# Reading a Nanobody Interface, One Change at a Time

The most distinctive feature of this site is an arginine on a target helix, with three side chains from the binder's first loop resting against it. The target is a DUF1795 domain-containing protein from Pseudomonadota; the binder is a nanobody. Structures and outcomes here are computed, not measured: they are plausible model predictions that no experiment has checked.

Target sequence: MRKLLASLLSVFSIGAYAATEIKAPVFSLKLNGDWVAEKSDPDQFSYYSKAIDVGLTTSFVRMNAKPSDTERIANKLKEFRLAGENRAASEFNLRMTIADPIVVPFSKGHQVAYFGHDDHGRQFRYVGLVFPDKTINVYAESKTRSQGELEKIFNDLLKGLSFQ
Starting nanobody: DVQLVESGGGVVQPGGSLRLSCVASGYTISTYAMGWYRQAPGKEREKVAHIPFLGFTDYADSAKGRFTISRDESKNTVYLQMNSLRPEDTAAYYCRARLDVYGLDYWGQGTLVTVSS

Co-folded model of the target and the binder:
Amino acid sequence: MRKLLASLLSVFSIGAYAATEIKAPVFSLKLNGDWVAEKSDPDQFSYYSKAIDVGLTTSFVRMNAKPSDTERIANKLKEFRLAGENRAASEFNLRMTIADPIVVPFSKGHQVAYFGHDDHGRQFRYVGLVFPDKTINVYAESKTRSQGELEKIFNDLLKGLSFQ
Amino acid sequence: DVQLVESGGGVVQPGGSLRLSCVASGYTISTYAMGWYRQAPGKEREKVAHIPFLGFTDYADSAKGRFTISRDESKNTVYLQMNSLRPEDTAAYYCRARLDVYGLDYWGQGTLVTVSS
């Protein structure tokens, strides 16, 4: 009886059952946990984890730009993303607060980053990576996670990201 | 709120050309990823062409070299120029607008293209 209980308890190992991997032409993203695909387009991938109540959307765009253009393109991407958030807010009759929209360099280009929330309790976090040959977008949201919790989860998710 | 209206479908002979138009209302197309999809009888809807906010247009292998997607922001319109049409291009063609923030899709009602002698 004691051996059977110990055996049953050892069967539940979060993250040991399966790693979900998003494989796109220009990136991959390894996900640990109970991630389930919700929608799949050739260029956009949406997943949900019930255990942490986080929705994750990734997408990409192929480009042929010069390394010297990545800051300009990142600023255009920032404008596009903010306009899209405002349009979605209007579409759903929401008030959005978007904080710290920034464009910063990294070793291979420039990135766009921001976070925010709406008046229905949804938190969200975005990063867009701009390379000369592509952009990669990563967007996470939750109605139950705090800003600090979602930030930590988001940063952990990005550790699974790799490029080609 | 976003409405998409396709036009330009019809009956053409093999080797012919058609230009499909998709006029958007309610919002400007510059903030959407726009695309053309088609559905032949008894088949699933498939991507034909996609024009993202930035970057390259993307085509299905069956359309590459024959079809061209473009946009005219001043007319709030997306086009699909279809050349060298084949009988297997016969389908209902749908315009799609995608707002990535919320995974929202807007679809037109479709326009029929028939390629036959």

Residues are numbered sequentially along each chain, not by an antibody scheme. The arginine is target R87, touched by binder Y27, T31 and Y32 in CDR1. In CDR2, F53 lies on target K76 and F80. In CDR3, R98 forms salt bridges with target D41 and D43. Each mutant below is compared with the baseline, meaning the best design so far, and replaces it only if predicted to be better.

## 1. A33→I

Q: A33 is in CDR1 and has no steady contact with the target. What does the change A33→I do?

A: It is predicted to be helpful, so I33 joins the baseline. The new side chain lightly touches target V61 and F80. Elsewhere, binder D100 gains a hydrogen bond to N137 and Y106 gains one to R87. A likely reason is that a larger nonpolar side chain suits these nonpolar neighbors.

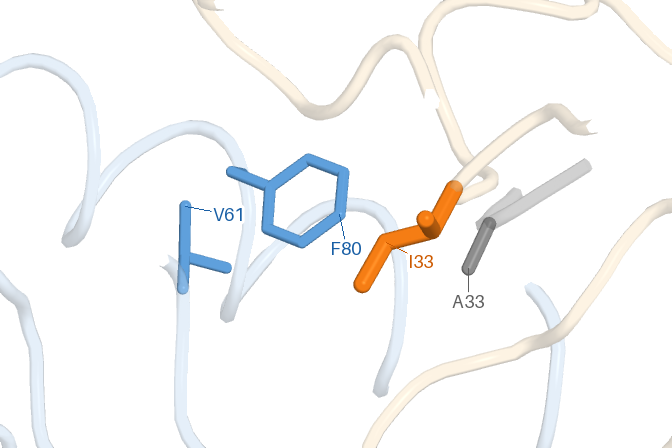
Close-up of A33→I with target V61 and F80; old side chain gray, new one orange, target residues blue. Here and below, any dashes link polar atoms that lie close in one sampled model; some don't hold up in repeat predictions, and the text doesn't count them.

## 2. D58→E + Y102→R + G103→P

Q: In CDR2, D58 only grazes target R62. In CDR3, Y102 hydrogen-bonds to E85 and Y139 and packs against E85 and A88, while the backbone of G103 hydrogen-bonds to K39. How does D58→E + Y102→R + G103→P fare?

A: The mutant is predicted to be very helpful, and all three changes are carried forward. E58 now forms a salt bridge with R62, and R102 forms one with E85, although R102 also sits near the like charge of R122. P103 has only slight contact with F92. The new pairs of opposite charge may explain much of the gain, but the three changes are not separated.

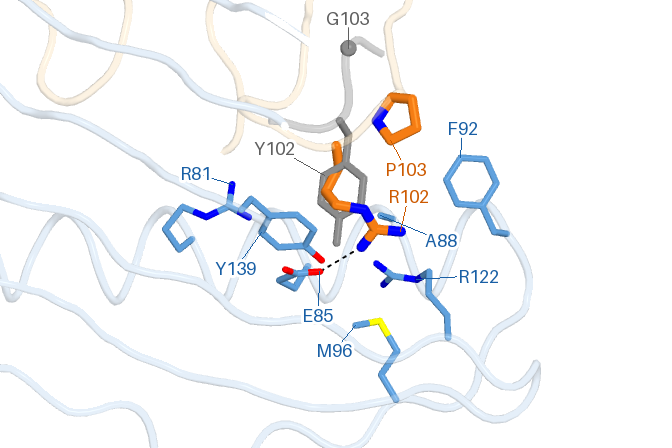
Close-up of Y102→R + G103→P with target R81, E85, A88, F92, M96, R122 and Y139.

## 3. F53→A

Q: F53, in CDR2, packs against target I73, K76, L77 and F80. What follows from F53→A?

A: This change is predicted to be harmful, and the baseline keeps F53. A53 reaches only F80, while neighboring L54 picks up L77. The small alanine probably leaves too much of the nonpolar surface uncovered.

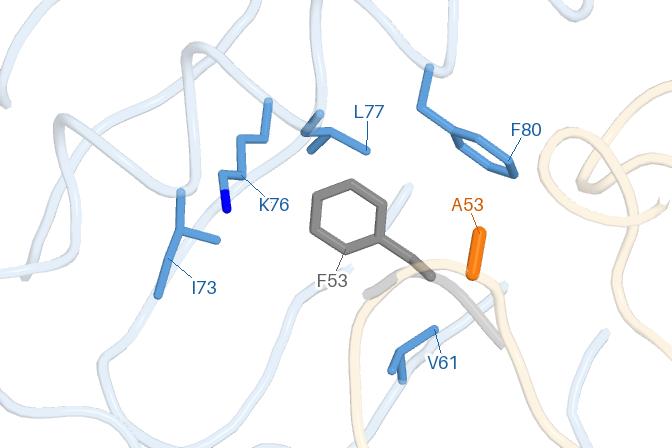
Close-up of F53→A with target V61, I73, K76, L77 and F80.

## 4. E58→M + R102→L

Q: E58 pairs with target R62. R102 pairs with E85 and packs on Y139. What if both charged residues become nonpolar, as E58→M + R102→L?

A: Very harmful is the prediction, so E58 and R102 stay. The model does not settle on a reliable placement for either new side chain, so there are no new contacts to interpret. What is certain is that methionine and leucine carry no charge to pair with R62 or E85, which may account for the loss.

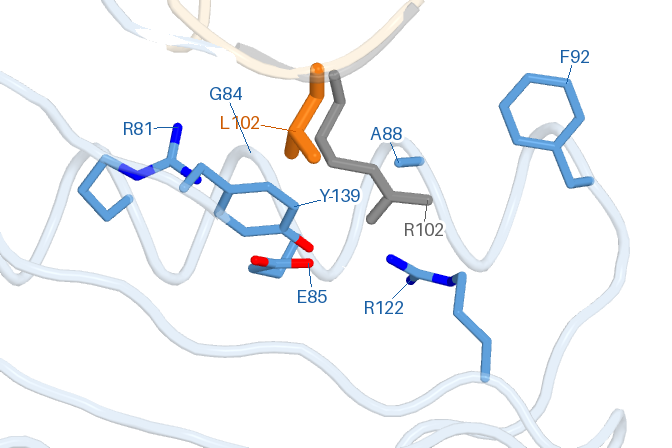
Close-up of R102→L with target R81, G84, E85, A88, F92, R122 and Y139.

## 5. L104→I

Q: L104, late in CDR3, packs against target E91 and F92. Does its isomer do the same job in L104→I?

A: The change is predicted to be harmful, and L104 remains in the baseline. Yet I104 keeps both neighbors and adds A88, while Y27 gains a hydrogen bond to S90 and F53 gains contact with T135. These contacts do not explain the result.

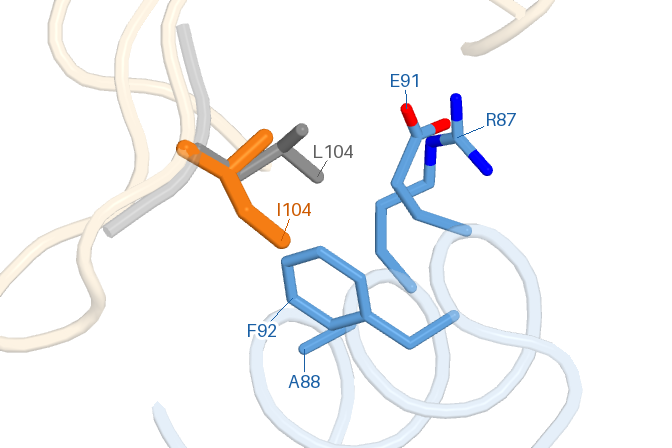
Close-up of L104→I with target R87, A88, E91 and F92.

## 6. P52→S + L54→F

Q: Both residues are in CDR2. P52 packs on target V61, and L54 on I73 and K76. What does P52→S + L54→F do?

A: Together the changes are predicted to be helpful, and the baseline takes up both. S52 merely brushes V61, whereas F54 keeps I73 and K76 and adds R72. F53 also gains V61 and T135, and Y27 gains a hydrogen bond to S90. The larger F54 may contribute through its wider contact, but this mutant cannot say which change matters.

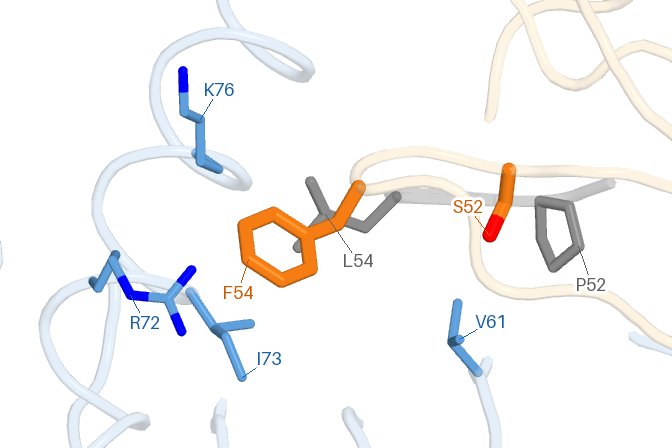
Close-up of P52→S + L54→F with target V61, R72, I73 and K76.

## 7. F54→I

Q: F54 now packs on target R72, I73 and K76. Is its aromatic ring needed, or will F54→I do?

A: The change is predicted to be harmless, about level with the baseline, which keeps F54. I54 loses R72 but still packs on I73 and K76. Isoleucine is also nonpolar, which may be enough here.

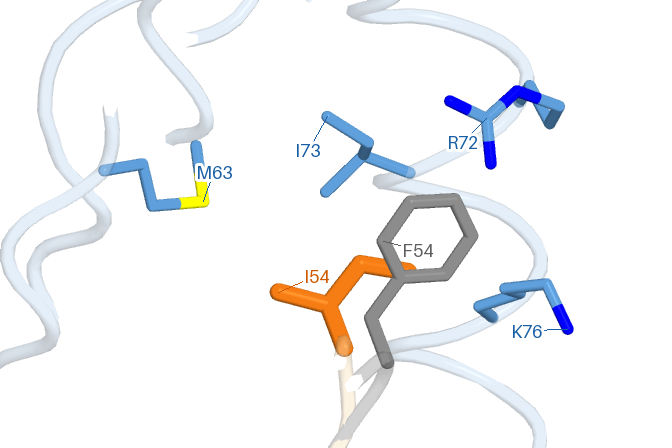
Close-up of F54→I with target M63, R72, I73 and K76.

## 8. I33→V + F53→W

Q: I33 packs on target F80. F53 covers V61, I73, K76, L77, F80 and T135. How does the mutant I33→V + F53→W compare?

A: It is predicted to be very harmful, and the baseline is unchanged. V33 loses F80 and has only a faint contact with D43. W53, though larger, keeps just K76, L77 and F80. Tryptophan's bulk may fit this patch less well than phenylalanine, but the smaller V33 could also be to blame.

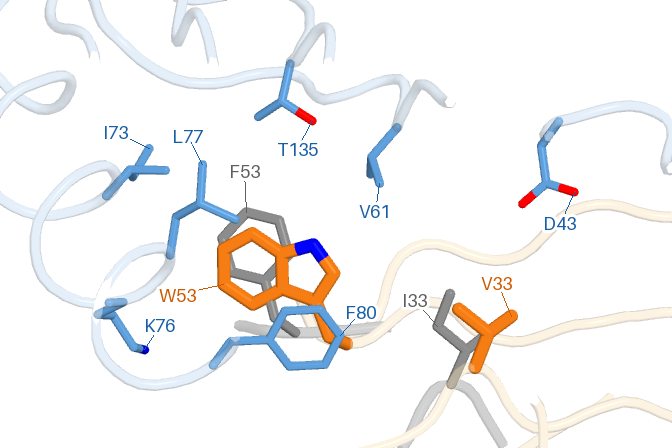
Close-up of I33→V + F53→W with target D43, V61, I73, K76, L77, F80 and T135.

## 9. F56→L + R98→G + L99→D

Q: F56, in CDR2, packs on target V61, M63 and I73. In CDR3, R98 forms salt bridges with D41 and D43, and L99 packs on G84, R87 and A88. What happens with F56→L + R98→G + L99→D?

A: A very harmful effect is predicted, so none of the three is kept. L56 holds only M63, and G98 has no steady contact. D99 does gain salt bridges with R81 and R87. Removing the positive charge that faced two acids may cost more than D99 brings, though the changes are not tested apart.

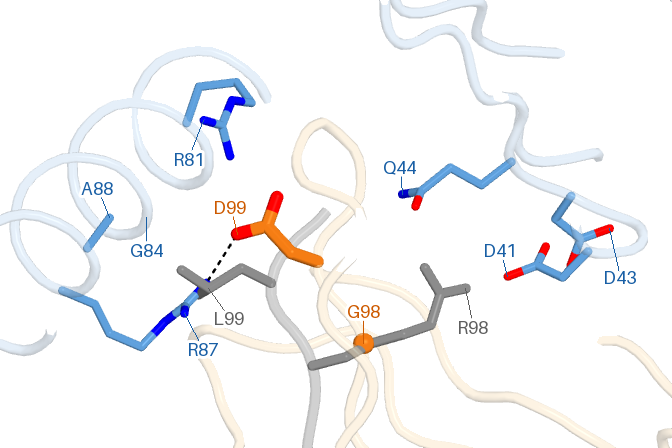
Close-up of R98→G + L99→D with target D41, D43, Q44, R81, G84, R87 and A88.

## 10. D100→N

Q: D100, in CDR3, hydrogen-bonds to target S59 and N137, packs on F80, and uses its backbone to hydrogen-bond to R81. What does the near-identical shape of D100→N change?

A: Despite its small size, this change is predicted to be very harmful, and D100 stays. N100 keeps S59, F80 and the backbone bond, and adds a side-chain hydrogen bond to R81, but loses N137. Asparagine lacks aspartate's negative charge, which may matter beside positively charged R81.

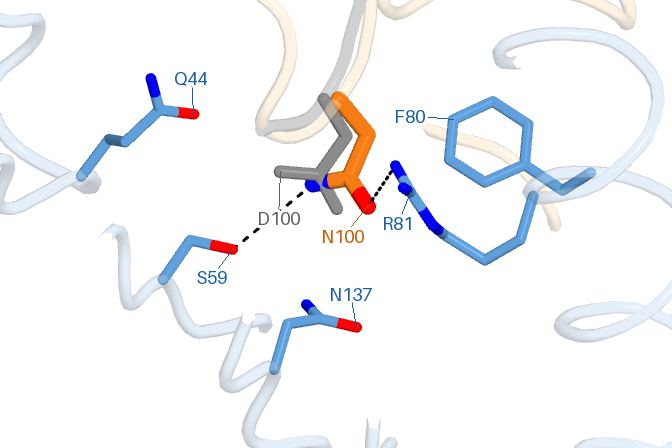
Close-up of D100→N with target Q44, S59, F80, R81 and N137.

## 11. V101→P + R102→G

Q: V101 packs on target T57, R81 and Y139, and its backbone hydrogen-bonds to Q44. R102 forms a salt bridge with E85 and packs on A88 and Y139. How does V101→P + R102→G fare?

A: The mutant is predicted to be very harmful, leaving the baseline as it was. P101 keeps its packing and adds N137, with its backbone now bonded to R81. The backbone of G102 bonds to Q44. Glycine has no side chain to pair with E85, a plausible part of the loss, though P101 may share it.

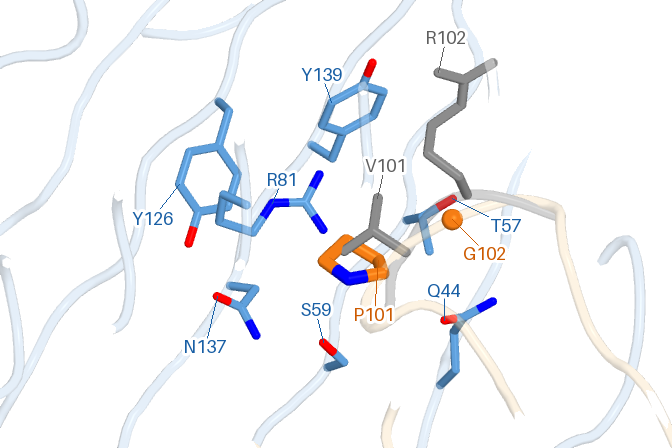
Close-up of V101→P + R102→G with target Q44, T57, S59, R81, Y126, N137 and Y139.

## 12. Y32→Q + F54→W + L99→E

Q: Y32 packs on and hydrogen-bonds to target R87. F54 packs on R72, I73 and K76, and L99 on G84, R87 and A88. What is the effect of Y32→Q + F54→W + L99→E?

A: Once more the prediction is very harmful, and the baseline holds. W54 spreads over V61, M63, I73, K76, L77, F80 and T135, and E99 forms a salt bridge with R87. Q32, however, only skims R87. Losing the aromatic ring there may hurt, but with three changes at once the cause stays open.

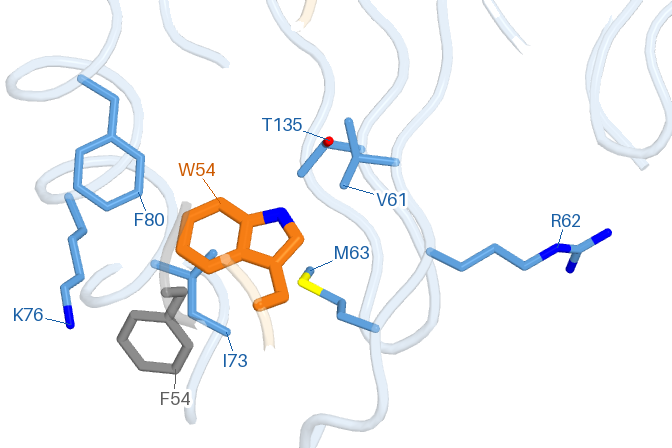
Close-up of F54→W with target V61, R62, M63, I73, K76, F80 and T135.

## 13. Y27→D + T31→S + L99→I

Q: Y27 packs on target R87 and hydrogen-bonds to S90. T31 packs on A83 and R87, and L99 on G84, R87 and A88. Can Y27→D + T31→S + L99→I improve the surroundings of R87?

A: The combination is predicted to be harmful, and the baseline stays. D27 gains a salt bridge with R87 but loses S90. S31 makes only faint contacts with F80 and A83, and I99 loses A88. The new charge pair may not make up for the reduced packing, though no single change can be blamed.

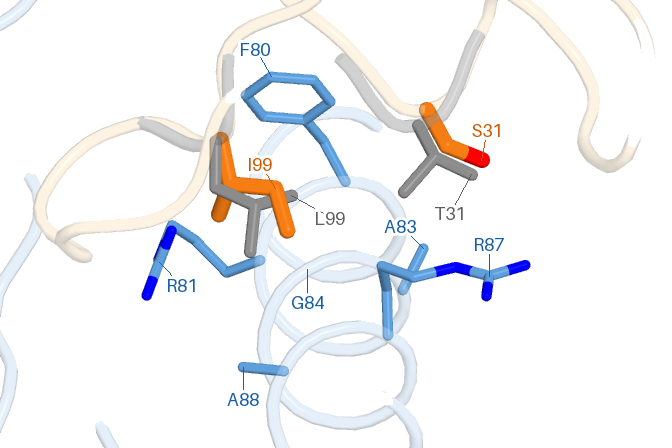
Close-up of T31→S + L99→I with target F80, R81, A83, G84, R87 and A88.

## 14. V101→L + R102→Y + Y106→E

Q: V101 and R102 make the contacts described earlier, and Y106, at the end of CDR3, hydrogen-bonds to target R87 and E91. What does V101→L + R102→Y + Y106→E do?

A: It is predicted to be harmful, so all three original residues remain. L101 keeps its contacts and adds T58, Y126 and N137. Y102 hydrogen-bonds to E85, R122 and Y139. E106 barely meets R87 and loses E91. Placing a negative charge near acidic E91 is one possible cause, but losing the charge of R102 is another.

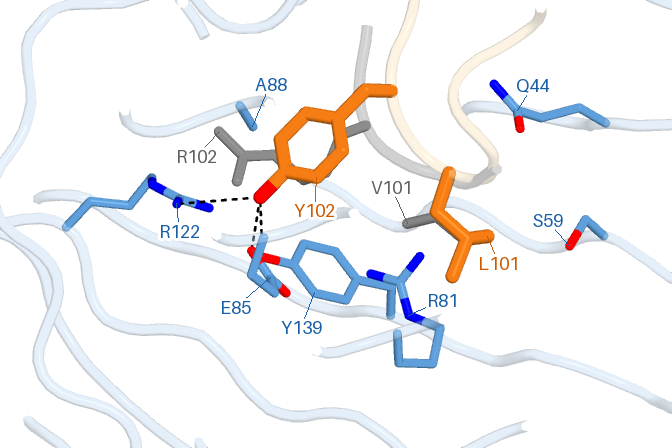
Close-up of V101→L + R102→Y with target Q44, S59, R81, E85, A88, R122 and Y139.

## 15. R96→Y

Q: R96, at the start of CDR3, forms a salt bridge with target D41. What does R96→Y do?

A: This single change is predicted to be very harmful, and the baseline keeps R96. The model gives no dependable position for Y96. Tyrosine has no positive charge to offer D41, which probably explains at least part of the drop.

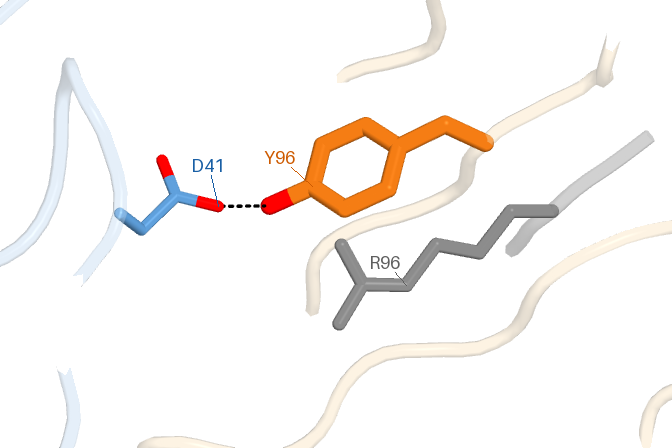
Close-up of R96→Y with target D41.

## 16. S52→A + F56→W

Q: S52 only brushes target V61, while F56 packs on V61, M63 and I73. What comes of S52→A + F56→W?

A: The pair is predicted to be harmful, and neither change is kept. A52 touches V61 as lightly as before. W56 trades I73 for N64, while F53 loses V61 and T135, and Y27 loses S90. The bulkier tryptophan may fit less well, but the two changes are not separated.

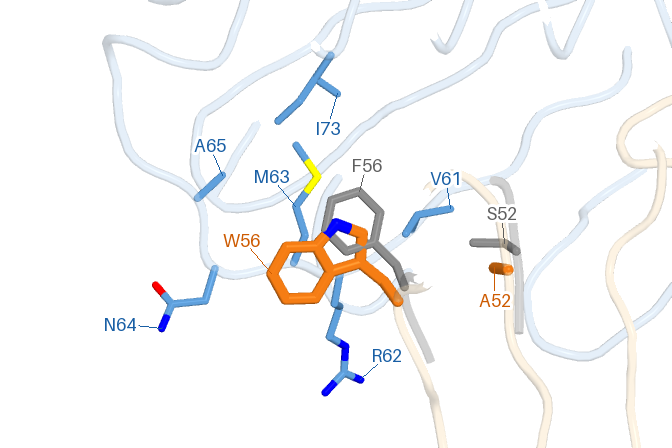
Close-up of S52→A + F56→W with target V61, R62, M63, N64, A65 and I73.

## The best design

The best design is the baseline reached with P52→S + L54→F. It carries I33, S52, F54, E58, R102 and P103, and is predicted to be far better than the starting nanobody.

Best nanobody: DVQLVESGGGVVQPGGSLRLSCVASGYTISTYIMGWYRQAPGKEREKVAHISFFGFTEYADSAKGRFTISRDESKNTVYLQMNSLRPEDTAAYYCRARLDVRPLDYWGQGTLVTVSS

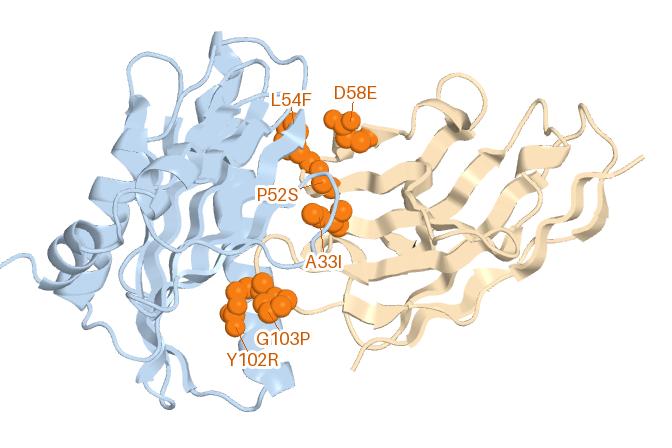
The whole complex, target pale blue and binder pale orange, with side chains that differ from the start as orange spheres.

## What this target wants from a binder

The predictions favor a nonpolar CDR2 over target V61, I73, K76, L77 and F80. Position 53 wants phenylalanine: alanine alone is harmful, and tryptophan fails alongside another change. Position 54 accepts phenylalanine or isoleucine about equally. Phenylalanine is the safe choice at 56, although its replacements were tested only in combinations. Isoleucine at 33 helps on its own.

Charge should be matched to its surroundings. Arginine at 96 faces D41, and its loss is very harmful. Arginine at 98 faces D41 and D43, with less certain evidence because it was changed only in a group. Aspartate at 100 is needed, as even asparagine is very harmful. Glutamate at 58 opposite R62 and arginine at 102 opposite E85 look valuable, but their individual shares are unknown.

Around R87, the predictions favor keeping Y27, T31, Y32 and L99. Acids at 27 or 99 gain salt bridges there, yet every mutant containing them is harmful. Leucine at 104 is preferred over isoleucine, for reasons the contacts do not show.

The main things to avoid are removing a charge that faces its opposite, shrinking F53, and assuming that a bigger side chain or an extra contact must mean a better binder.